# Shaping a nanobody interface against a Kp4 domain

## The starting complex

The starting design is a 113-residue nanobody that sits across several strands and the C-terminal loop of its target, a killer toxin Kp4 domain-containing protein from Xylariales. All structures and outcomes here are computed, and none is measured in the lab.

Target sequence: MKFFAATIILAAAAGTAVADSCNNGGEYCGQSLLNKGNYYDHIVQVLQASGQPTDNTHVVNSLFHCGSGGEIFFQSFCGNGCAGVGSLEDDTCL

Starting nanobody: EVQLVESGGGVVQPGGSLRLSCVASRIDLSINSIAWYRQTPGNQRDWLATILPNGIKDYADSVKGRFTVSRDNAKNTVYLQMNSLRPEDTALYYCRDKQLGYWGQGTLVTVSS

This is the structural model for those sequences.
């Protein structure tokens, strides 16, 4: 490898996966995280750690707090659904 | 109806301390995060701190080490302790319910000699 990874840095759009990281301090529906990147396994791990069901309903309709470094924390399950349009990238429960 | 009422703002000298309160109505803090934000004129609201239902606290880098968020479930109140205040901390401070997205009306903090 030596050099290959550094050269690809000029394809700043390739950092789309990095740019898809959730914003620190924001709230995101699970569906919104899935739309941003490969969050499925991470969401399942966080739900399990929080004692929550891991079925698809809980994956997509739970609300998560985004911490530093793309870390996510379970905040709540949205029993009436989770809406992906909050002000300034915050999602909310319905 | 969900309500959030901030209080505790005022005028304080640089290096001083101030404690803000956010009293929540019809919000269950055992299942809801509360966050603090601030806003200066002409700018968007900046996230400062969140306290999660399980008690985990998270902070923006700009206030880490100086501000502390805490919660008293018996009073249904979240606090922001602000230490080592600087003139750039002058702002309107809001709390926000992160589950449903409600905002308080804000409390003004002015840091000035």
């Amino acid at each position: 490898m030596k050099f290959f990874a550094a050269t690809i840095i000029l394809a700043a759009a390739a950092g789309t996966a990095v740019a898809d990281s959730c914003n620190n301090g924001g709230e995101y529906c699970g569906q919104s995280l899935l739309n941003k990147g490969n969050y499925y396994d991470h969401i399942v791990q966080v739900l399990q750690a929080s004692g929550q069901p891991t079925d698809n309903t809980h994956v997509v309709n739970s609300l998560f707090h985004c911490g530093s470094g793309g870390e996510i924390f379970f905040q709540s399950f949205c029993g009436n659904g989770c809406a992906g349009v909050g002000s300034l990238e915050d999602d909310t429960c319905l | 109806e969900v309500q959030l009422v901030e209080s505790g703002g005022g005028v304080v000298q640089p290096g001083g301390s101030l404690r803000l309160s956010c009293v929540a109505s019809r919000i269950d803090l055992s299942i809801n995060s509360i966050a603090w934000y601030r806003q200066t004129p002409g700018n968007q609201r900046d996230w400062l701190a969140t306290i999660l239902p399980n008690g985990i606290k998270d902070y923006a880098d700009s206030v880490k080490g100086r501000f502390t968020v805490s919660r008293d479930n018996a009073k249904n109140t979240v606090y922001l302790q602000m230490n080592s205040l600087r003139p750039e901390d002058t702002a309107l401070y809001y709390c926000r319910d992160k589950q449903l997205g409600y905002w308080g009306q804000g409390t003004l903090v002015t840091v000035s000699s």

Residues are numbered sequentially along each chain, not by an antibody scheme. On the strand side, the binder's framework W47 lies against target N24, G25 and H65. In CDR2, T50, L52 and D58 gather around target H65, and I56 meets target F73, while S33 of CDR1 rests on target Q75. On the loop side, the binder's Y37, R96 and K98 converge on target D90, and Q99 and L100 of CDR3 lie along target C93.

Every change below is made in the binder, and each design is built from and compared with the best so far, called the template.

## CDR3 and the target's C-terminal loop

Design 1 makes the single change L100Y, replacing a leucine that rests on target C93. It is predicted to improve binding. The tyrosine keeps that contact and also reaches target L94, so its broad ring probably covers more of this nonpolar patch. Y100 enters the template.

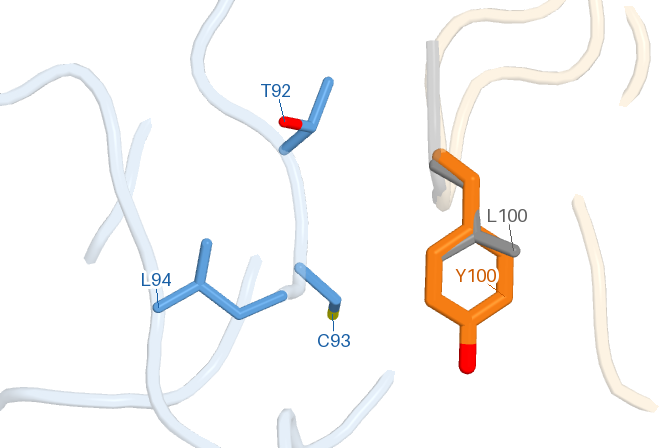
L100Y beside target T92, C93 and L94, with the old side chain in gray, the new one in orange and target residues in blue. Throughout, dashed lines are the polar contacts of just the one model drawn; some don't hold up in repeat predictions, and the text doesn't count them.

Design 2 combines I34V and Q99N. I34, in CDR1, has no lasting contact with the target, while Q99 lies against target C93 and shares a backbone hydrogen bond with it. The pair is predicted to be advantageous and is carried forward. N99 keeps the backbone bond and adds a hydrogen bond to target Q75. Binder S33 and K98 also bond to Q75, and D58 to target N24, although L52 slips off Q75. The shorter amide may suit this polar network better, but V34, despite making no steady contact, could also contribute.

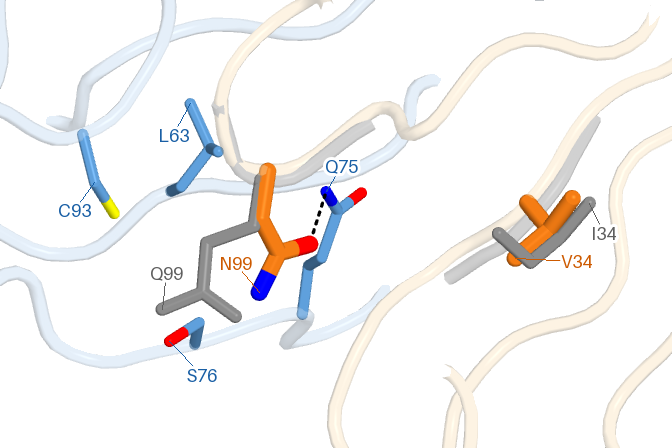
Q99N and I34V, shown with target L63, Q75, S76 and C93.

## CDR2 and the strands around target H65

Design 3 introduces L52D, I56T and Y59R. L52 covers target H65 and F73, I56 also touches F73, and Y59 only grazes target N24. The combination is predicted to impair binding severely, and no reliable pose emerges. Placing polar groups where aliphatic side chains cover an aromatic ring is a plausible cause, though the changes cannot be separated.

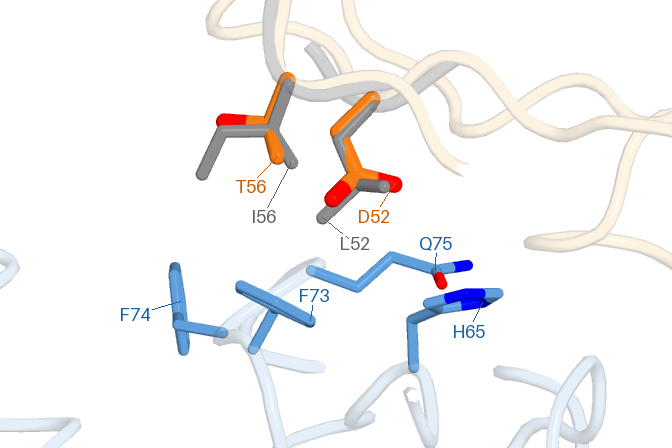
L52D and I56T overlaid on the template's pose, near target H65, F73, F74 and Q75.

Design 4 tries L52I, P53E and N99S. Alongside L52 on target H65 and F73, P53 brushes target Q75, to which N99 is hydrogen-bonded. The calculation strongly disfavors this design. I52 retains the leucine's partners, and E53 remains marginal. S99 keeps the backbone bond to target C93 but loses Q75, perhaps because serine is too short, and binder D58 loses its bond to target N24.

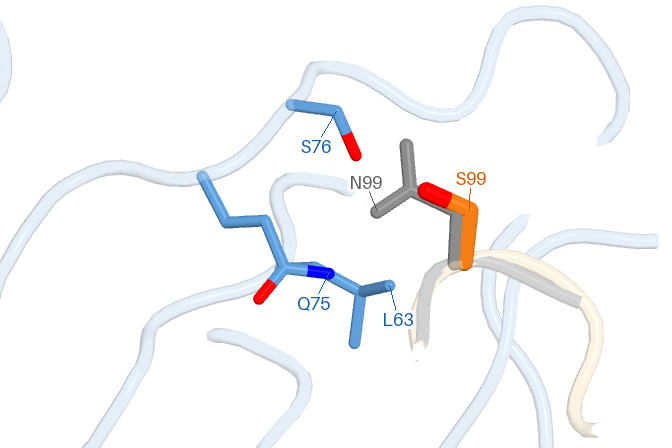
N99S with target L63, Q75 and S76.

Design 5 pairs T50Q with K98R. T50 sits against target H65, while K98 forms salt bridges with target E27 and D90 and hydrogen bonds involving G25 and Q75. These changes are predicted to destabilize the complex greatly, leaving its arrangement uncertain. Arginine preserves the charge, but both replacements are larger, and either might crowd a closely fitted site.

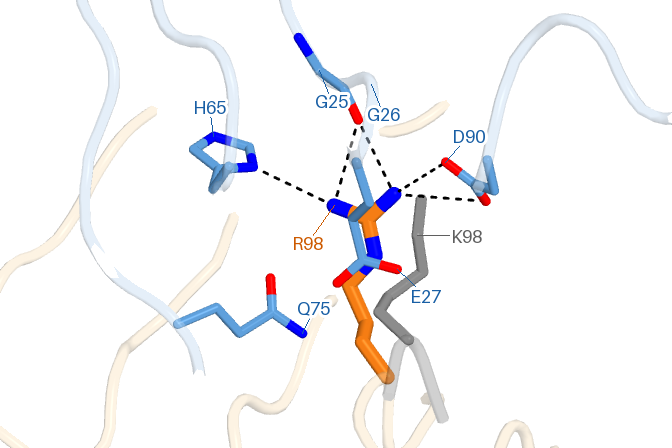
K98R among target G25, G26, E27, H65, Q75 and D90.

Design 6 carries L52F, Y100D and G101A. L52 lies on target H65 and F73, Y100 covers C93 and L94, and G101 skims T92. The set is predicted to be highly damaging, and the binder cannot be placed with confidence. Aspartate is a poor substitute for a ring on a nonpolar patch, and phenylalanine may be too bulky at 52.

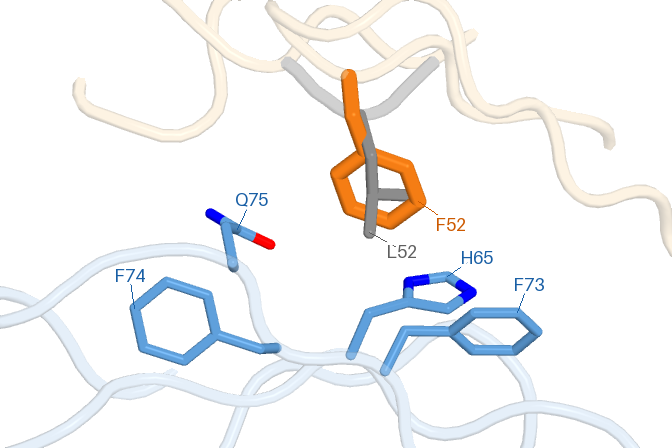
L52F beside target H65, F73, F74 and Q75.

In design 7, L52E, P53A and Y59R replace the leucine on target H65 and F73 and the residues lightly touching target Q75 and N24. Binding is predicted to be greatly impaired, with no dependable pose. As in design 3, an acid facing F73 is suspect, but the two designs also share Y59R.

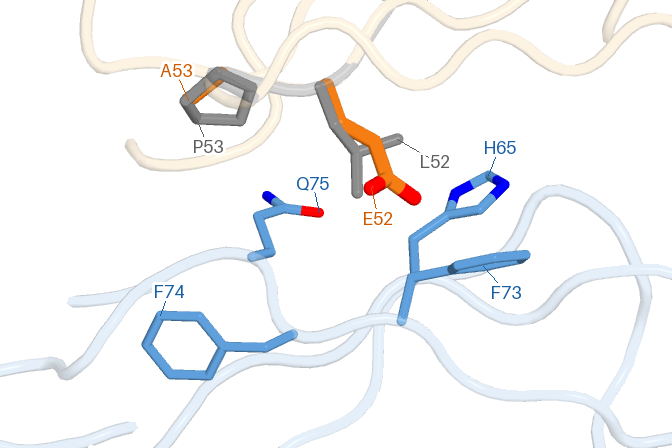
L52E and P53A superimposed on the template's pose, with target H65, F73, F74 and Q75.

Design 8 combines S33Y, T50Q and L52N. S33 hydrogen-bonds to target Q75, and T50 and L52 both rest on target H65. The result is heavily disfavored by the calculation and has no well-defined pose. Added bulk at 33 and 50, or lost hydrophobic cover at 52, could each be responsible.

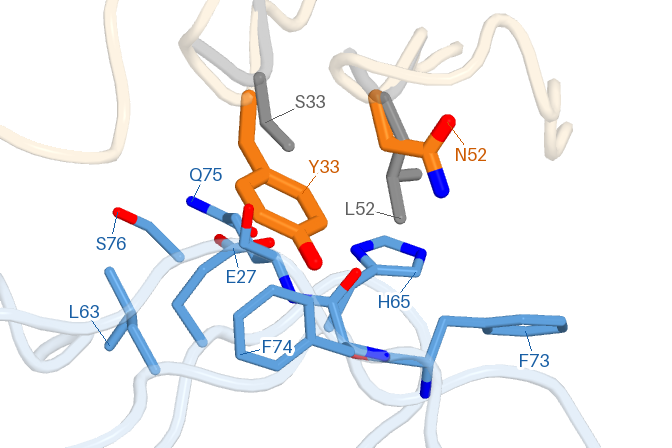
S33Y and L52N placed on the template's pose, near target E27, L63, H65, F73, F74, Q75 and S76.

## CDR1 and the polar contacts

Design 9 takes S33Y, at the serine bonded to target Q75, together with G101E, at the glycine near target T92. The pair is predicted to be very damaging, and again no reliable pose results. Since CDR2 is untouched, suspicion falls on a tyrosine too large for the space beside Q75, or on a new acid near target D90 and D91.

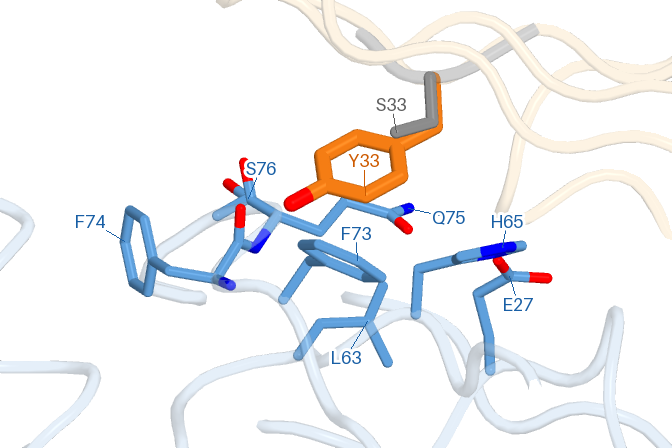
S33Y laid onto the template's pose, with target E27, L63, H65, F73, F74, Q75 and S76.

Design 10 makes the conservative changes S33N, L52I and D58N. S33 meets target Q75, L52 meets H65 and F73, and D58 lies against H65 while hydrogen-bonding to it and to N24. The complex is predicted to be strongly destabilized. Yet the hydrogen bonds survive, I52 keeps its partners, and binder N99 now also leans on Q75. N58 no longer packs against H65 and lacks the aspartate's charge, but the contacts hardly explain so large an effect.

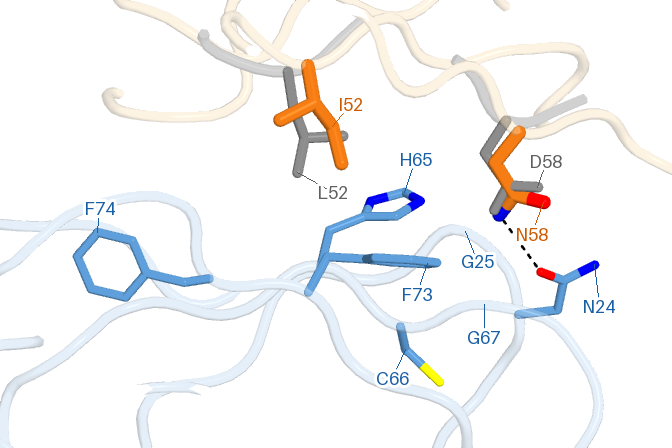
D58N and L52I with target N24, G25, H65, C66, G67, F73 and F74.

Design 11 introduces D58Y, K98H and N99S. The original residues link, respectively, to target N24 and H65, to the acids E27 and D90, and to Q75 and C93. This design is predicted to impair binding greatly, and its pose is unresolved. Histidine is shorter than lysine and mostly neutral, so it probably cannot bridge the acids, and the other changes may disturb further hydrogen bonds.

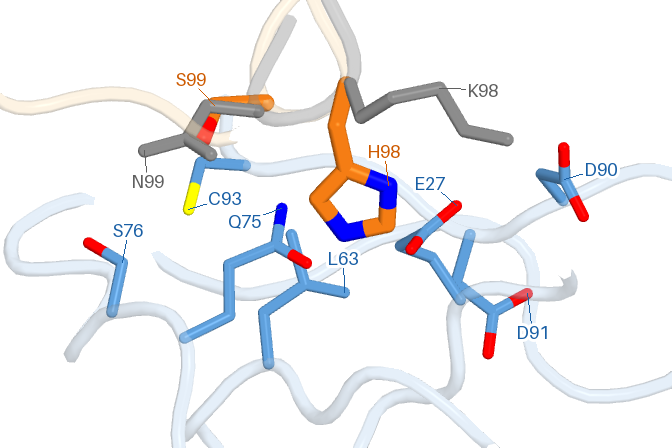
K98H and N99S overlaid on the template's pose, near target E27, L63, Q75, S76, D90, D91 and C93.

Design 12 alters CDR1 through D28I, I31E and S33G. D28 and I31 make no persistent target contact, whereas S33 bonds to target Q75. The combination is predicted to improve binding and becomes the template. I28 stays clear of the target, E31 grazes S76, and G33 only brushes Q75. Elsewhere in the binder, L52 regains contact with Q75 and N99 adds a hydrogen bond to target S76, while K98 loses its backbone bond to Q75. Removing the side chain at 33 may let neighboring loops settle closer. That would fit the results with tyrosine and asparagine there, although no design isolates this position.

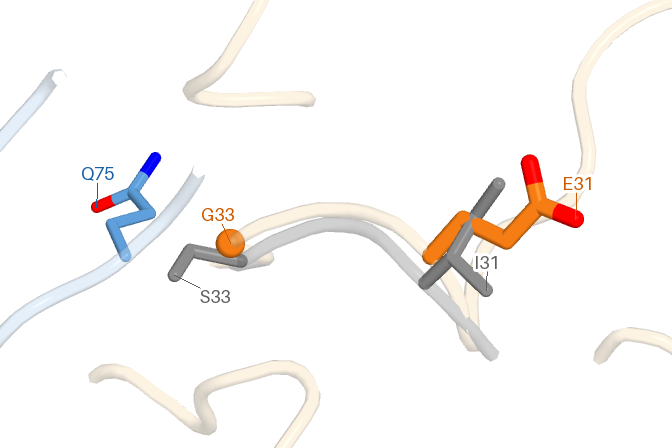
S33G and I31E with target Q75.

## CDR2 and CDR3 on either side of target Q75

Design 13 couples L52D with G101F. L52 now spans target H65, F73 and Q75, and G101 still skims T92. A large destabilization of the complex is predicted, with no trustworthy pose. An acid at 52 again accompanies a loss, this time without Y59R, but a bulky ring at 101 could also distort CDR3.

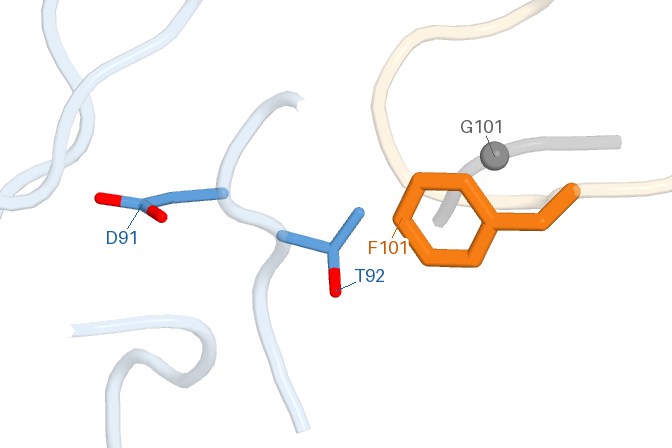
G101F superimposed on the template's pose, beside target D91 and T92.

Design 14 tests L52S and N99P, replacing the leucine on target H65, F73 and Q75 and the asparagine bonded to Q75, S76 and C93. The calculation disfavors it by a wide margin. New contacts do form: S52 and the G33 backbone bond to target Q75, binder N32 bonds to S76, P53 meets F74, and P99 rests on S76 and C93. However, position 52 leaves H65 and F73, binder W47 and D58 lose target N24, and K98 loses its bond to G25. The binder seems to shift toward one edge of the site, giving up more than it gains.

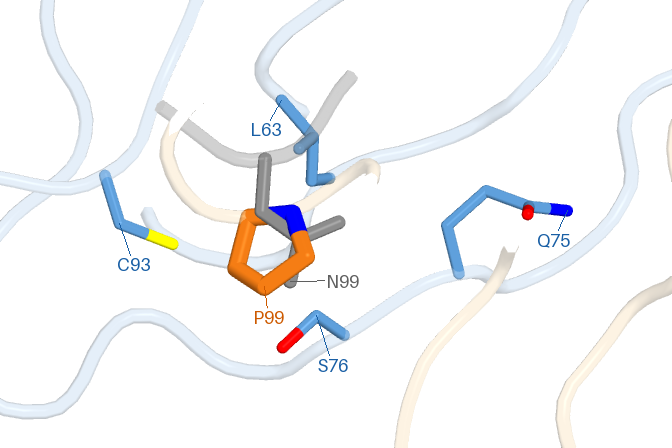
N99P with target L63, Q75, S76 and C93.

Design 15 brings together E31I, N54S and K57T. E31 and N54 lightly touch target S76 and F74, respectively, and K57 has no steady partner. These changes are predicted to be tolerated, with essentially no net effect, so the template stands. I31 makes a backbone hydrogen bond to S76, while S54 and T57 make no lasting contact. These side chains appear peripheral, and the glutamate at 31 seems unnecessary for the gain in design 12.

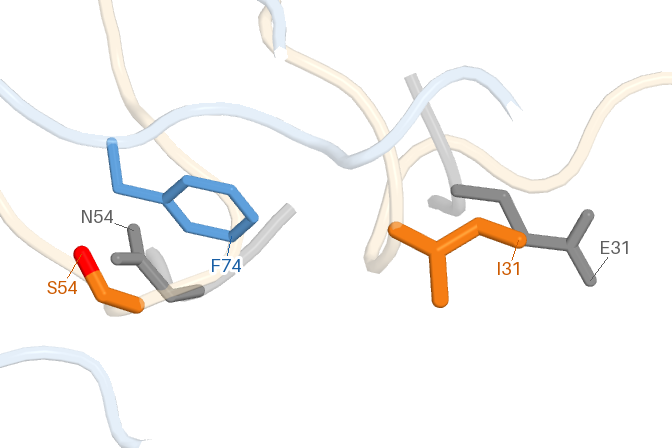
E31I and N54S, shown with target F74.

Design 16 contains Y59F, Y100D and G101R. Y100 rests on target C93, while Y59 and G101 graze N24 and T92. The set is predicted to be severely damaging. F59 and D100 have no steady target contact. R101 reaches target D90 and bonds to its backbone, but binder K98 loses its salt bridge there, though it now touches Q75. The bonds from binder N99 to target C93 and from D58 to N24 also disappear. Losing the ring may loosen CDR3, and the arginine may compete with K98.

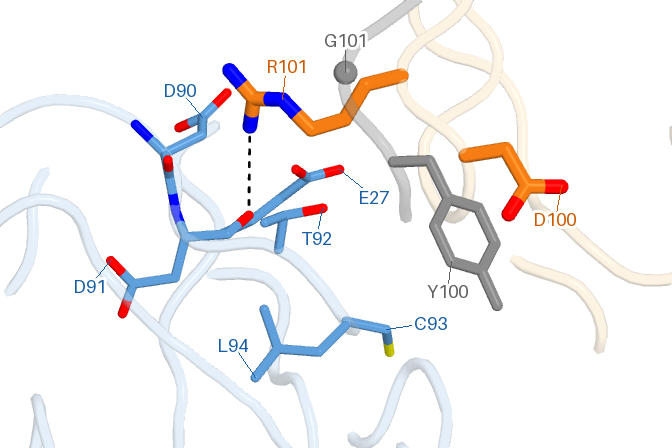
G101R and Y100D near target E27, D90, D91, T92, C93 and L94.

Design 17 applies P53M and N99Q. P53 lies against target Q75, and N99 hydrogen-bonds to Q75, S76 and the C93 backbone. Binding is predicted to be much impaired. M53 scarcely reaches Q75, and Q99 holds C93 but bonds to neither Q75 nor S76. Binder K98 loses its bond to target G25 and its salt bridge to E27, and D58 loses N24. This agrees with design 2 in suggesting that asparagine has the better length, although losing the rigid proline may matter too.

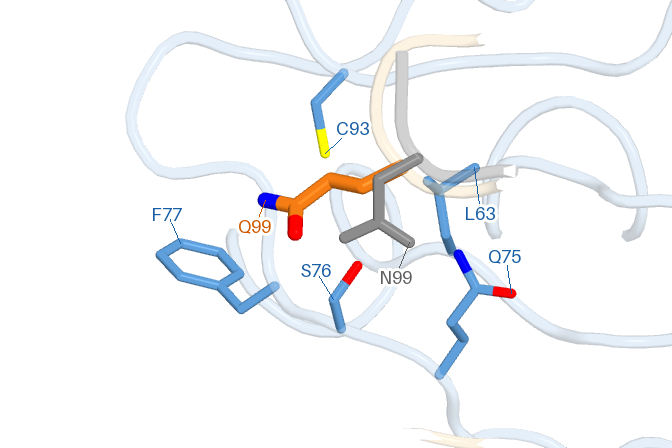
N99Q with target L63, Q75, S76, F77 and C93.

## What this target asks of a binder

The best design overall is design 12, which carries D28I, I31E, S33G, I34V, Q99N and L100Y. It is predicted to bind far better than the starting nanobody, and its interface is modelled with confidence.

Final nanobody: EVQLVESGGGVVQPGGSLRLSCVASRIILSENGVAWYRQTPGNQRDWLATILPNGIKDYADSVKGRFTVSRDNAKNTVYLQMNSLRPEDTALYYCRDKNYGYWGQGTLVTVSS

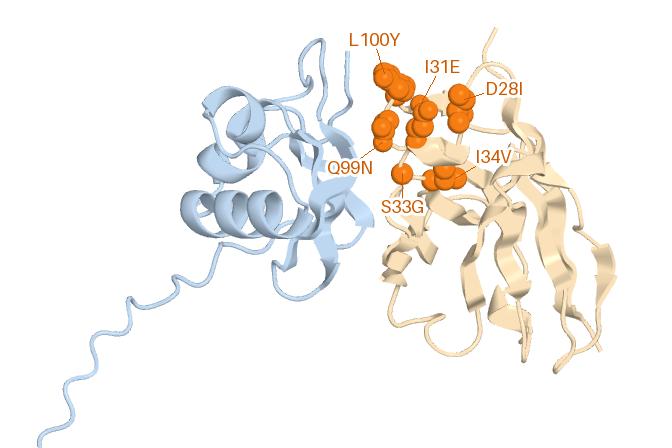
The whole final complex, with the target in pale blue, the binder in pale orange and side chains that differ from the start as orange spheres.

On the target's strands, the predictions favor close, largely nonpolar cover of H65 and F73, supplied by binder W47, T50, L52 and I56, with D58 hydrogen-bonding to target N24 and H65. Every design that replaces L52 fares much worse, even with isoleucine, though each also carries other changes. Beside target Q75, the favored arrangement is a very small residue at binder position 33 and proline at 53.

In CDR3, the predictions favor positive charge at R96 and K98 facing target D90, with the lysine also reaching E27. Asparagine at 99 ties target Q75 and S76 to the C93 backbone, and tyrosine at 100, the only change tested alone, is preferred over leucine against C93.

The calculations argue against bulk at binder positions 33 and 50, polar or acidic residues at 52, an acid at 100, and replacing D58, K98, N99 or G101, although these lessons come from combined changes. Positions 31, 54 and 57 appear to offer more freedom. New contacts are not predicted to pay when they come at the expense of the established ones around target N24, H65, D90 and C93.